An arginine on a helix, with a glutamate about a turn away, stands out at this site on a core-binding (CB) domain-containing protein from Bacillus. Here a small helical binder was edited against that surface. All structures and binding outcomes were computed, and none was measured at the bench.

Target sequence: MYKIVMQEFLDDRELRNLSKHTLKSYKEILKRFESFCVNKGIFDTDKVTSKVAKEFFIYCKHELKNSISTINEKNRTLKVYFKYLEEGIVEENPFKKIKFSKEDTITDVLTDE

Starting binder: GREEIRELIRISKSIIRALNNIIFYLPEKGLEEDPEIDEIILRMEDIIFQLKYIIDKGNELLQ

In silico complex, binder last:
Amino acid sequence: MYKIVMQEFLDDRELRNLSKHTLKSYKEILKRFESFCVNKGIFDTDKVTSKVAKEFFIYCKHELKNSISTINEKNRTLKVYFKYLEEGIVEENPFKKIKFSKEDTITDVLTDE
Amino acid sequence: GREEIRELIRISKSIIRALNNIIFYLPEKGLEEDPEIDEIILRMEDIIFQLKYIIDKGNELLQ
């Protein structure tokens, strides 16, 4: 289930000496995505499609009012997480082809206030 | 003082922007499947999250 797989990933990243700040951020991002999926009736990680992945970022932008920087951060984390899951749980990373948006450094800084 | 805190926040944001630009550039070169590059990206991301903590603490102190 989502919680067991998430904890295995976080344990792996802790063994790779990532800071507690990174592990906390990973956990928060993954929990937000998990909640989004559950609300759409998706309860298994292998049922997450690239369409669902794109819908999550639309939700982040329009409902959560996330900045471009925050969406790119979530995209990076989810790409890394689902790449980890490709080792036996999912067939293909649903975030693999989702591109990062270029930051407008001035605008993004002001938006993130 | 408060001006020093504002400067630390400004510098932290500038470093985050530089690191994000590098992280964005590496996949464009088709290097994202290289395990060594993946490790470098992982370490840069770790630095970014720590800098975000510094920014958060700085903003808290300015309240």
């Amino acid at each position: 289930m989502y919680k067991i797989v998430m904890q295995e990933f976080l344990d792996d990243r802790e063994l790779r000496n990532l800071s507690k700040h990174t592990l906390k951020s990973y956990k928060e991002i993954l929990k937000r995505f998990e909640s989004f999926c559950v609300n759409k009736g998706i309860f298994d990680t292998d049922k997450v499609t690239s369409k669902v992945a794109k819908e999550f970022f639309i939700y982040c932008k329009h409902e959560l009012k996330n900045s471009i920087s925050t969406i790119n951060e979530k995209n990076r984390t989810l790409k890394v997480y689902f790449k980890y899951l490709e080792e036996g749980i999912v067939e293909e990373n649903p975030f693999k082809k989702i591109k990062f948006s270029k930051e407008d450094t001035i605008t993004d800084v002001l938006t993130d206030e | 003082g408060r001006e020093e805190i504002r400067e630390l926040i400004r510098i932290s944001k500038s470093i985050i922007r530089a690191l994000n630009n590098i992280i964005f550039y590496l996949p464009e070169k088709g290097l994202e499947e290289d395990p060594e590059i993946d490790e470098i990206i992982l370490r840069m991301e770790d630095i970014i999250f720590q800098l975000k903590y510094i920014i958060d603490k700085g903003n808290e102190l300015l309240q």

That arginine, the target's Arg76, initially met Asn20 and Ile23 on the binder's first helix and Glu45 on its second. Further along the second helix, Asp46 hydrogen-bonded to the target's Ser19 and Thr22, and Phe49 lay against its Thr22, Ser25, Tyr26 and Glu73. Each binder mutant was made from, and compared with, the best design so far, called the current lead.

The first mutant put tyrosine in place of both Asn20 and Pro27, and the predicted effect on binding was highly favorable. Position 20 traded its hydrogen bond to the target's Arg76 for one to Glu73. Pro27 had made no lasting contact, whereas Tyr27 hydrogen-bonded to the target's Arg76 and rested against Arg76, Lys79 and Phe100. A broad ring plausibly suits those long side chains and their aromatic neighbor, though the edits share the credit. Both were carried forward.

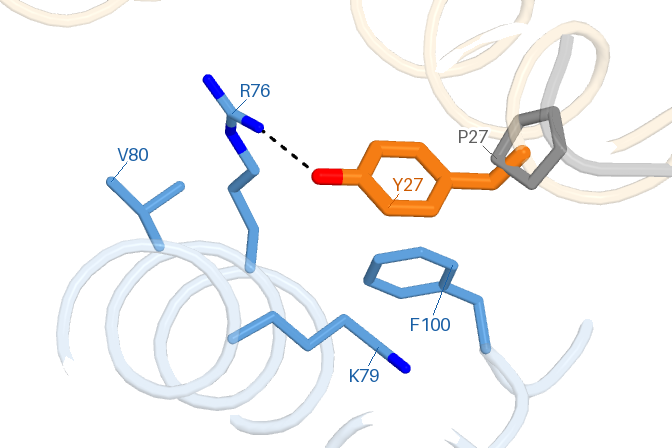
Tyrosine (orange) in place of Pro27 (gray), with the target's Arg76, Lys79, Val80 and Phe100 in blue. Dashes in these pictures mark polar contacts in a single prediction; the text follows the consensus of the predictions, so the two can differ.

Serine in place of Phe49, threonine in place of Gln50 and leucine in place of Tyr53 made the binder far less sticky in the prediction. Ser49 hydrogen-bonded to the target's Thr22 but fell short of Ser25, Tyr26 and Glu73, which the ring had covered. Thr50 lost the target's Ser19, while Leu53 kept its His21. The shrunken footprint is a likely cause.

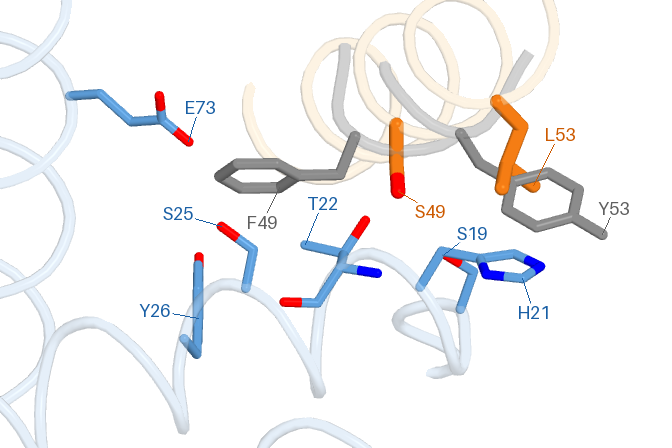
Serine in place of Phe49 and leucine in place of Tyr53, near the target's His21, Thr22 and Tyr26.

With tryptophan in place of Tyr27, isoleucine in place of Glu39 and alanine in place of Leu42, the binder was expected to hold much more loosely. The edits touched the Tyr27 patch, a salt bridge from Glu39 to the target's Arg16, and the packing of Leu42 against its Leu18. No reliable complex emerged to show which mattered.

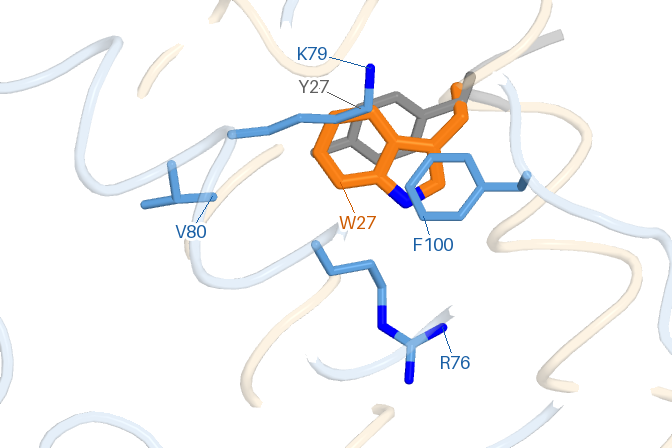
Tryptophan in place of Tyr27, with the target's Arg76, Lys79 and Phe100.

For tryptophan in place of Leu42 and tyrosine in place of both Glu45 and Phe49, predicted binding was much weaker than the current lead's. Glu45 had formed a salt bridge with the target's Arg76, which tyrosine cannot do. Enlarging three neighbors on one helix face may also have caused crowding, but the binder's placement was too uncertain to tell.

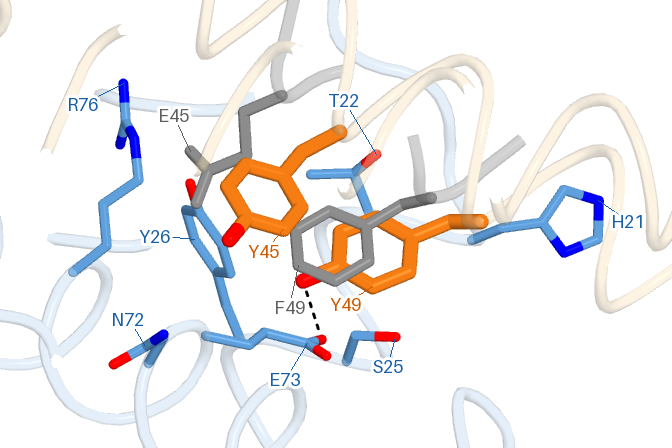
Tyrosine in place of Phe49 and Glu45, near the target's Tyr26, Glu73 and Arg76.

Tryptophan in place of Glu39, glutamate in place of Arg43 and asparagine in place of Phe49 had a strongly detrimental effect on computed binding. Trp39 leaned on the target's Arg16 without the old salt bridge, and position 43 lost its hydrogen bond to that residue's backbone. Asn49, like serine before it, bonded to the target's Thr22 but left Ser25, Tyr26 and Glu73 behind.

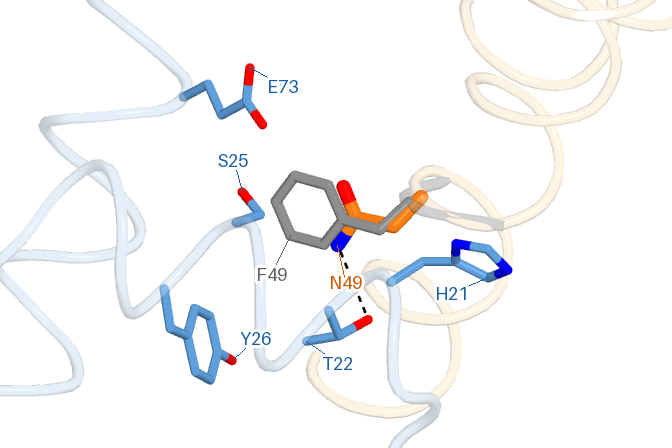
Asparagine in place of Phe49, with the target's Thr22, Ser25, Tyr26 and Glu73.

Isoleucine in place of the binder's Lys13, valine in place of Glu32 and glutamate in place of Leu42 sharply reduced predicted stickiness. Lys13 had lacked a regular partner, Glu32 in the loop had only grazed the target's Lys83, and Leu42 had sat against its Leu18. This mutant could not be placed reliably, so contacts do not explain the drop.

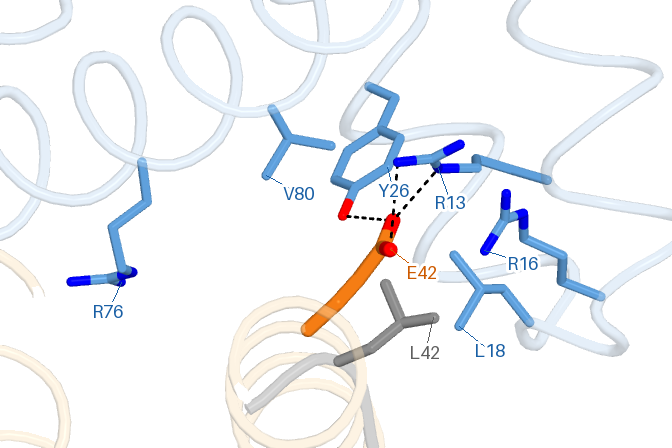
Glutamate in place of Leu42, near the target's Arg13, Arg16, Leu18 and Val80.

With tyrosine in place of Phe24, glutamate in place of Leu42 and valine in place of Ile55, the binder was predicted to bind more tightly. Glu42 still touched the target's Leu18 and added salt bridges to Arg13 and Arg16, a natural pairing for an acid. Tyr24 kept the old ring's contacts with the target's Asn72 and Phe100, and Val55 stayed off the interface. All three edits joined the current lead, suggesting that the previous failure depended on the edits accompanying Glu42.

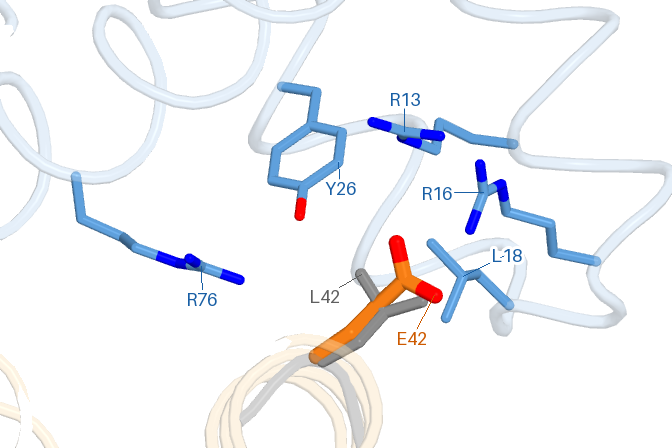
Glutamate in place of Leu42, with the target's Arg13, Arg16, Leu18 and Tyr26.

The mutant with tryptophan in place of Asp46 and histidine in place of Gln50 had far weaker modelled binding. Asp46 had nestled against the target's Leu18, hydrogen-bonding to Thr22 and to the backbone and side chain of Ser19. A bulky indole probably cannot fill that polar niche, although there was no trustworthy pose to inspect.

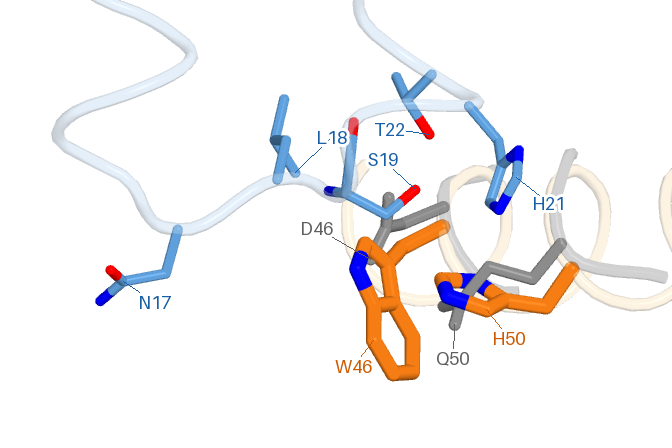
Tryptophan in place of Asp46 and histidine in place of Gln50, overlaid on the earlier pose by the target's Leu18, Ser19 and Thr22.

The computed effect of phenylalanine in place of Tyr24 and tyrosine in place of Glu45 was detrimental. Phe24 shifted from the target's Asn72 and Phe100 to Lys102 and Glu103. Tyr45 lay against the target's Glu73 and Arg76, giving up the glutamate's hydrogen bond to Tyr26 and salt bridge to Arg76, while the binder's Asp38 picked up that arginine. Either edit could have contributed to the loss.

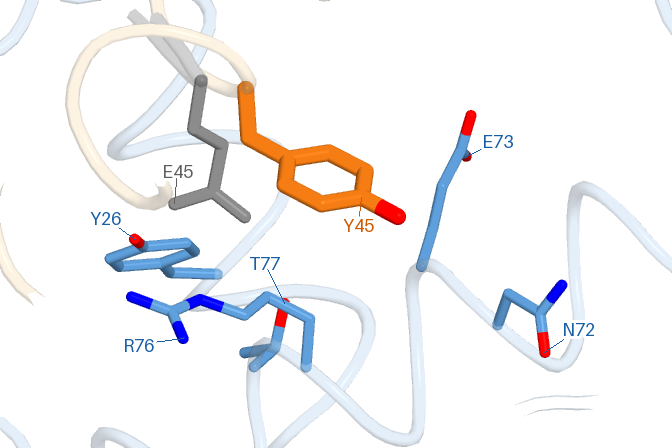
Tyrosine in place of Glu45, near the target's Tyr26, Glu73 and Arg76.

Leucine in place of both Glu45 and Asp46 left the modelled binder much less sticky. The acids had hydrogen-bonded to the target's Tyr26, Ser19 and Thr22, something leucine side chains cannot do. Stranded polar groups may be to blame, but the prediction settled on no clear arrangement.

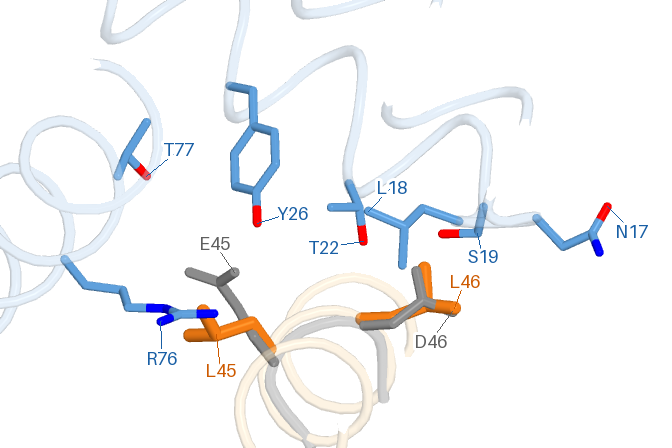
Leucine in place of Glu45 and Asp46, overlaid on the earlier pose by the target's Ser19, Thr22, Tyr26 and Arg76.

Given arginine in place of Tyr20 and tyrosine in place of Glu45, the binder was expected to grip more tightly. Arg20 turned a hydrogen bond with the target's Glu73 into a salt bridge and also touched Ser69. Tyr45 again lay against the target's Glu73 and Arg76, with the binder's Asp38 pairing with that arginine, and Tyr24 gained a hydrogen bond to the target's Asn72. Both edits were kept. Tyr45 had appeared in losing mutants too, so its value seems to depend on its company.

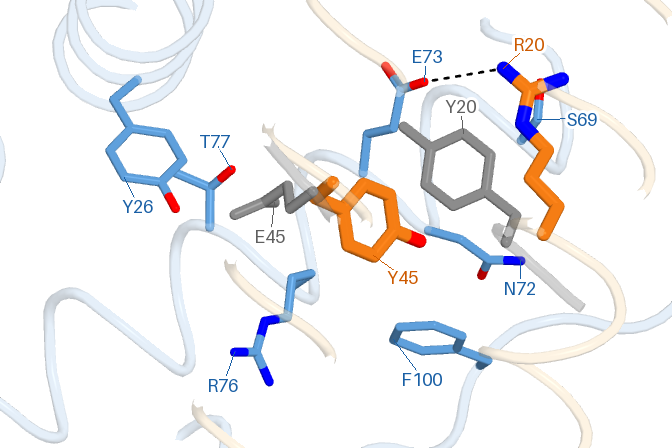
Tyrosine in place of Glu45 and arginine in place of Tyr20, with the target's Ser69, Glu73 and Arg76.

For glutamine in place of Tyr45, histidine in place of Phe49 and glutamate in place of Tyr53, predicted binding fell far below the current lead's. His49 hydrogen-bonded to the target's Thr22, Ser25 and Glu73 but lost Tyr26, and Glu53 stayed on its His21. Gln45 and Arg20 both let go of the target's Glu73, leaving Arg20 near the like charge of its Arg76. The new hydrogen bonds apparently could not repay those costs.

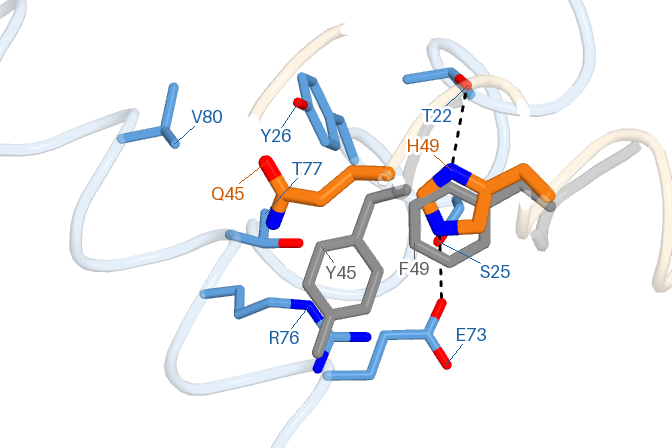
Histidine in place of Phe49 and glutamine in place of Tyr45, near the target's Thr22, Ser25, Glu73 and Arg76.

Phenylalanine in place of Tyr24 and glutamate in place of Asp56 had a roughly neutral effect on predicted binding. Without its hydroxyl, the ring left the target's Asn72 and lay along Phe100, Ser101 and Lys102, perhaps an even trade. Neither acid at position 56 made a lasting contact. The current lead stayed.

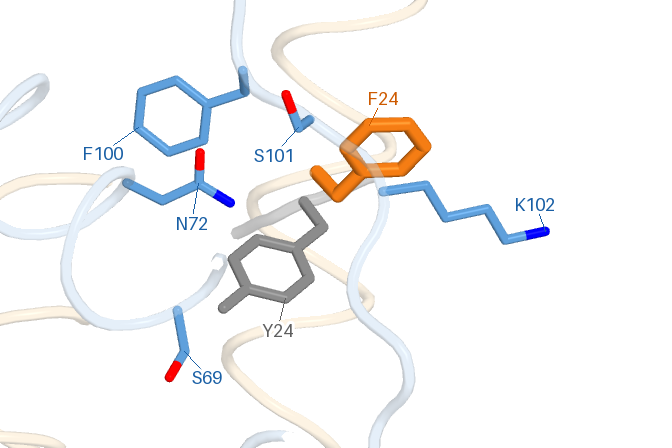
Phenylalanine in place of Tyr24, with the target's Asn72, Phe100, Ser101 and Lys102.

Histidine in place of Arg43 and proline in place of Asp46 made the binder far less sticky by computation. Arg43 had held the backbone of the target's Arg16 and touched Leu18. Proline cannot reproduce the aspartate's hydrogen bonds and tends to distort a helix, a plausible explanation in the absence of a dependable structure.

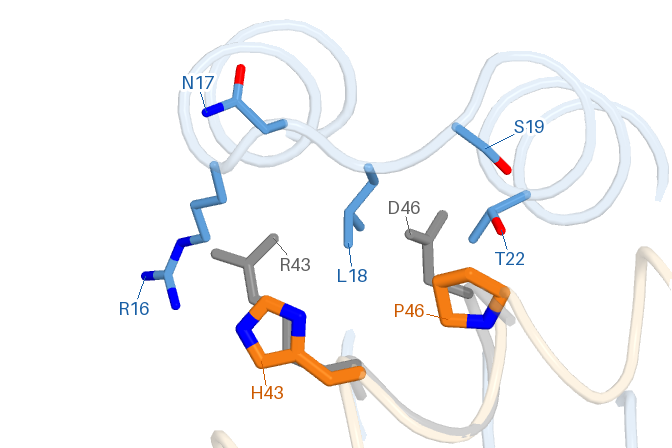
Proline in place of Asp46 and histidine in place of Arg43, near the target's Arg16, Leu18 and Ser19.

With tyrosine in place of both Arg20 and Lys52, the binder was predicted to bind much more loosely. Each old side chain had formed a salt bridge with the target's Glu73, and each tyrosine offered a hydrogen bond instead. The binder's Tyr24 also slipped off the target's Asn72. Glu73 appears to prefer having positive charge nearby.

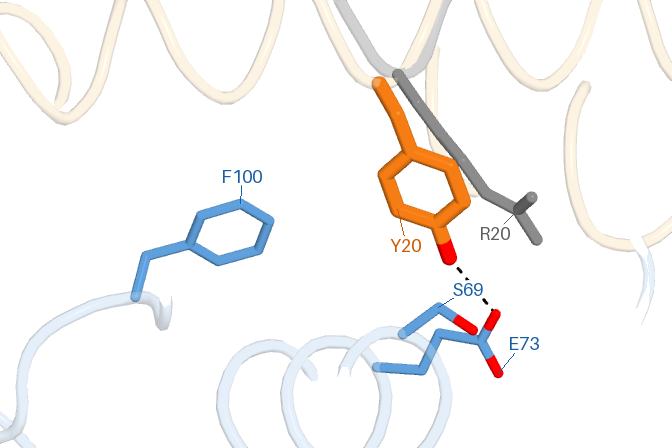
Tyrosine in place of Arg20, with the target's Ser69, Glu73 and Phe100.

The mutant with glycine in place of Tyr27 and leucine in place of Tyr45 showed much weaker computed binding. Gly27 lost the ring's hold on the target's Arg76, Lys79 and Phe100, whereas Leu45 still touched its Glu73 and Arg76 and added Tyr26. That points toward position 27, though neither edit was tested alone.

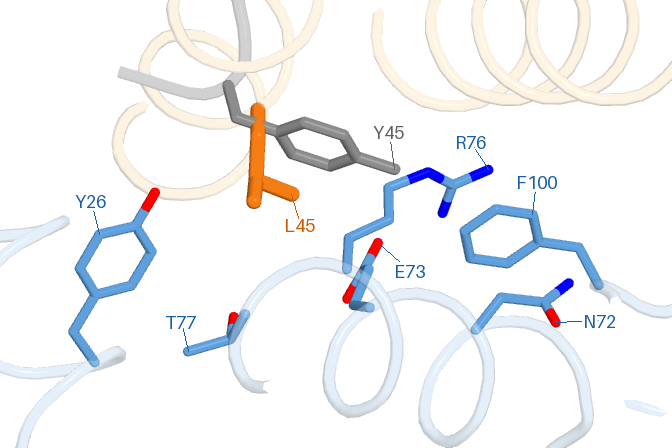
Leucine in place of Tyr45, near the target's Tyr26, Glu73 and Arg76.

Methionine in place of Arg20, lysine in place of Asp46 and serine in place of Tyr53 were severely detrimental to predicted binding. They removed a charged partner of the target's Glu73, reversed the charge facing its Ser19 and Thr22, and took the ring from beside its His21. The new contacts were too uncertain to read.

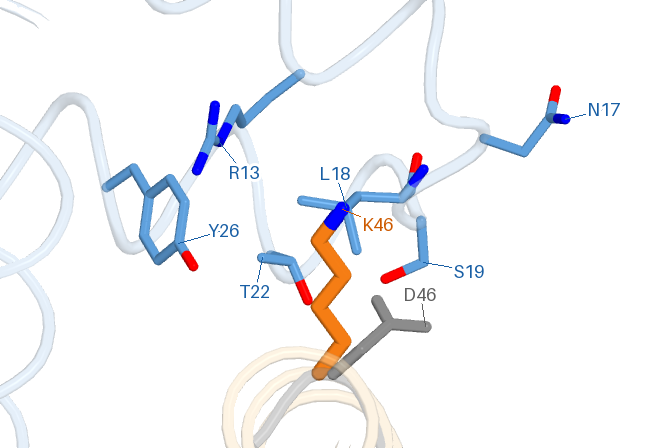
Lysine in place of Asp46, overlaid on the earlier pose by the target's Leu18, Ser19 and Thr22.

With proline in place of Asp46, leucine in place of Phe49 and arginine in place of Lys52, the expected grip was far looser. No credible pose resulted. Arginine preserved the positive charge, so losing the aspartate's bonds to the target's Ser19 and Thr22, bending the helix or removing the ring seems the likelier cause.

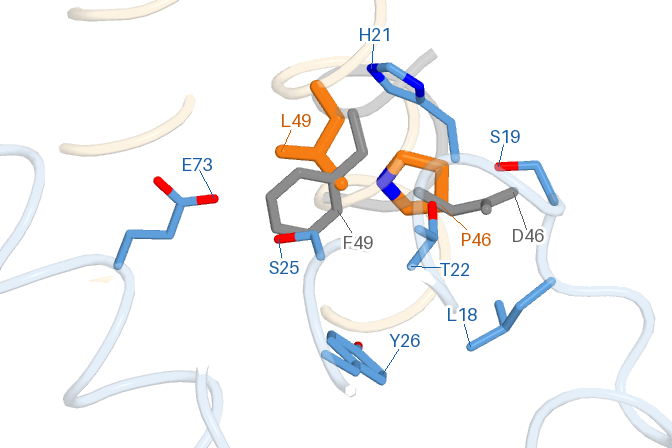
Leucine in place of Phe49 and proline in place of Asp46, near the target's Ser19, Thr22 and Tyr26.

The best design overall carried Arg20, Tyr24, Tyr27, Glu42, Tyr45 and Val55. Its interface was modelled with confidence, and its predicted binding was far better than the starting binder's.

Final binder: GREEIRELIRISKSIIRALRNIIYYLYEKGLEEDPEIDEIIERMYDIIFQLKYIVDKGNELLQ

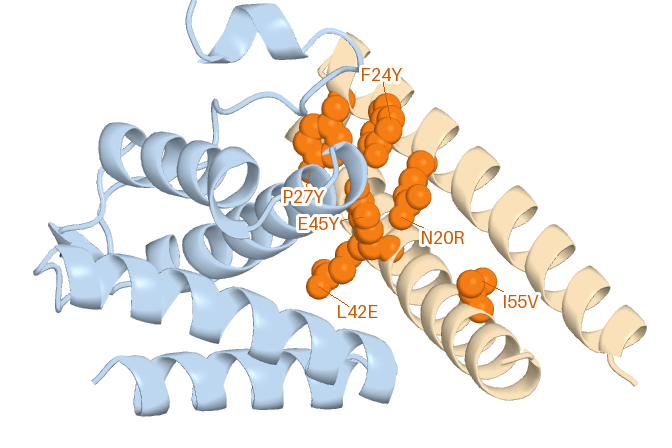
The final complex, with the target pale blue, the binder pale orange and side chains that differ from the start as orange spheres.

For this target, the predictions favor rings supported by well-placed charges. On the binder's first helix, that means arginine at 20 for the target's Glu73, an aromatic at 24 for its Phe100, and tyrosine at 27 for its Arg76, Lys79 and Phe100. On the second, they favor acids at 38 and 42 facing the target's Arg76, Lys83 and Arg13, arginine at 43 for its Arg16 backbone, and lysine at 52 for its Glu73. Tyrosine at 45 was favored when it arrived with Arg20.

The predictions also favor keeping the binder's Asp46 beside the target's Ser19 and Thr22, and its Phe49 across the target's Thr22, Ser25, Tyr26 and Glu73. Every mutant that changed either fared far worse, although always alongside other edits. The changes to avoid appear to be bulk, grease, positive charge or proline at 46, smaller or more polar side chains at 49, removing the ring at 27, and stripping the positive charge from around the target's Glu73.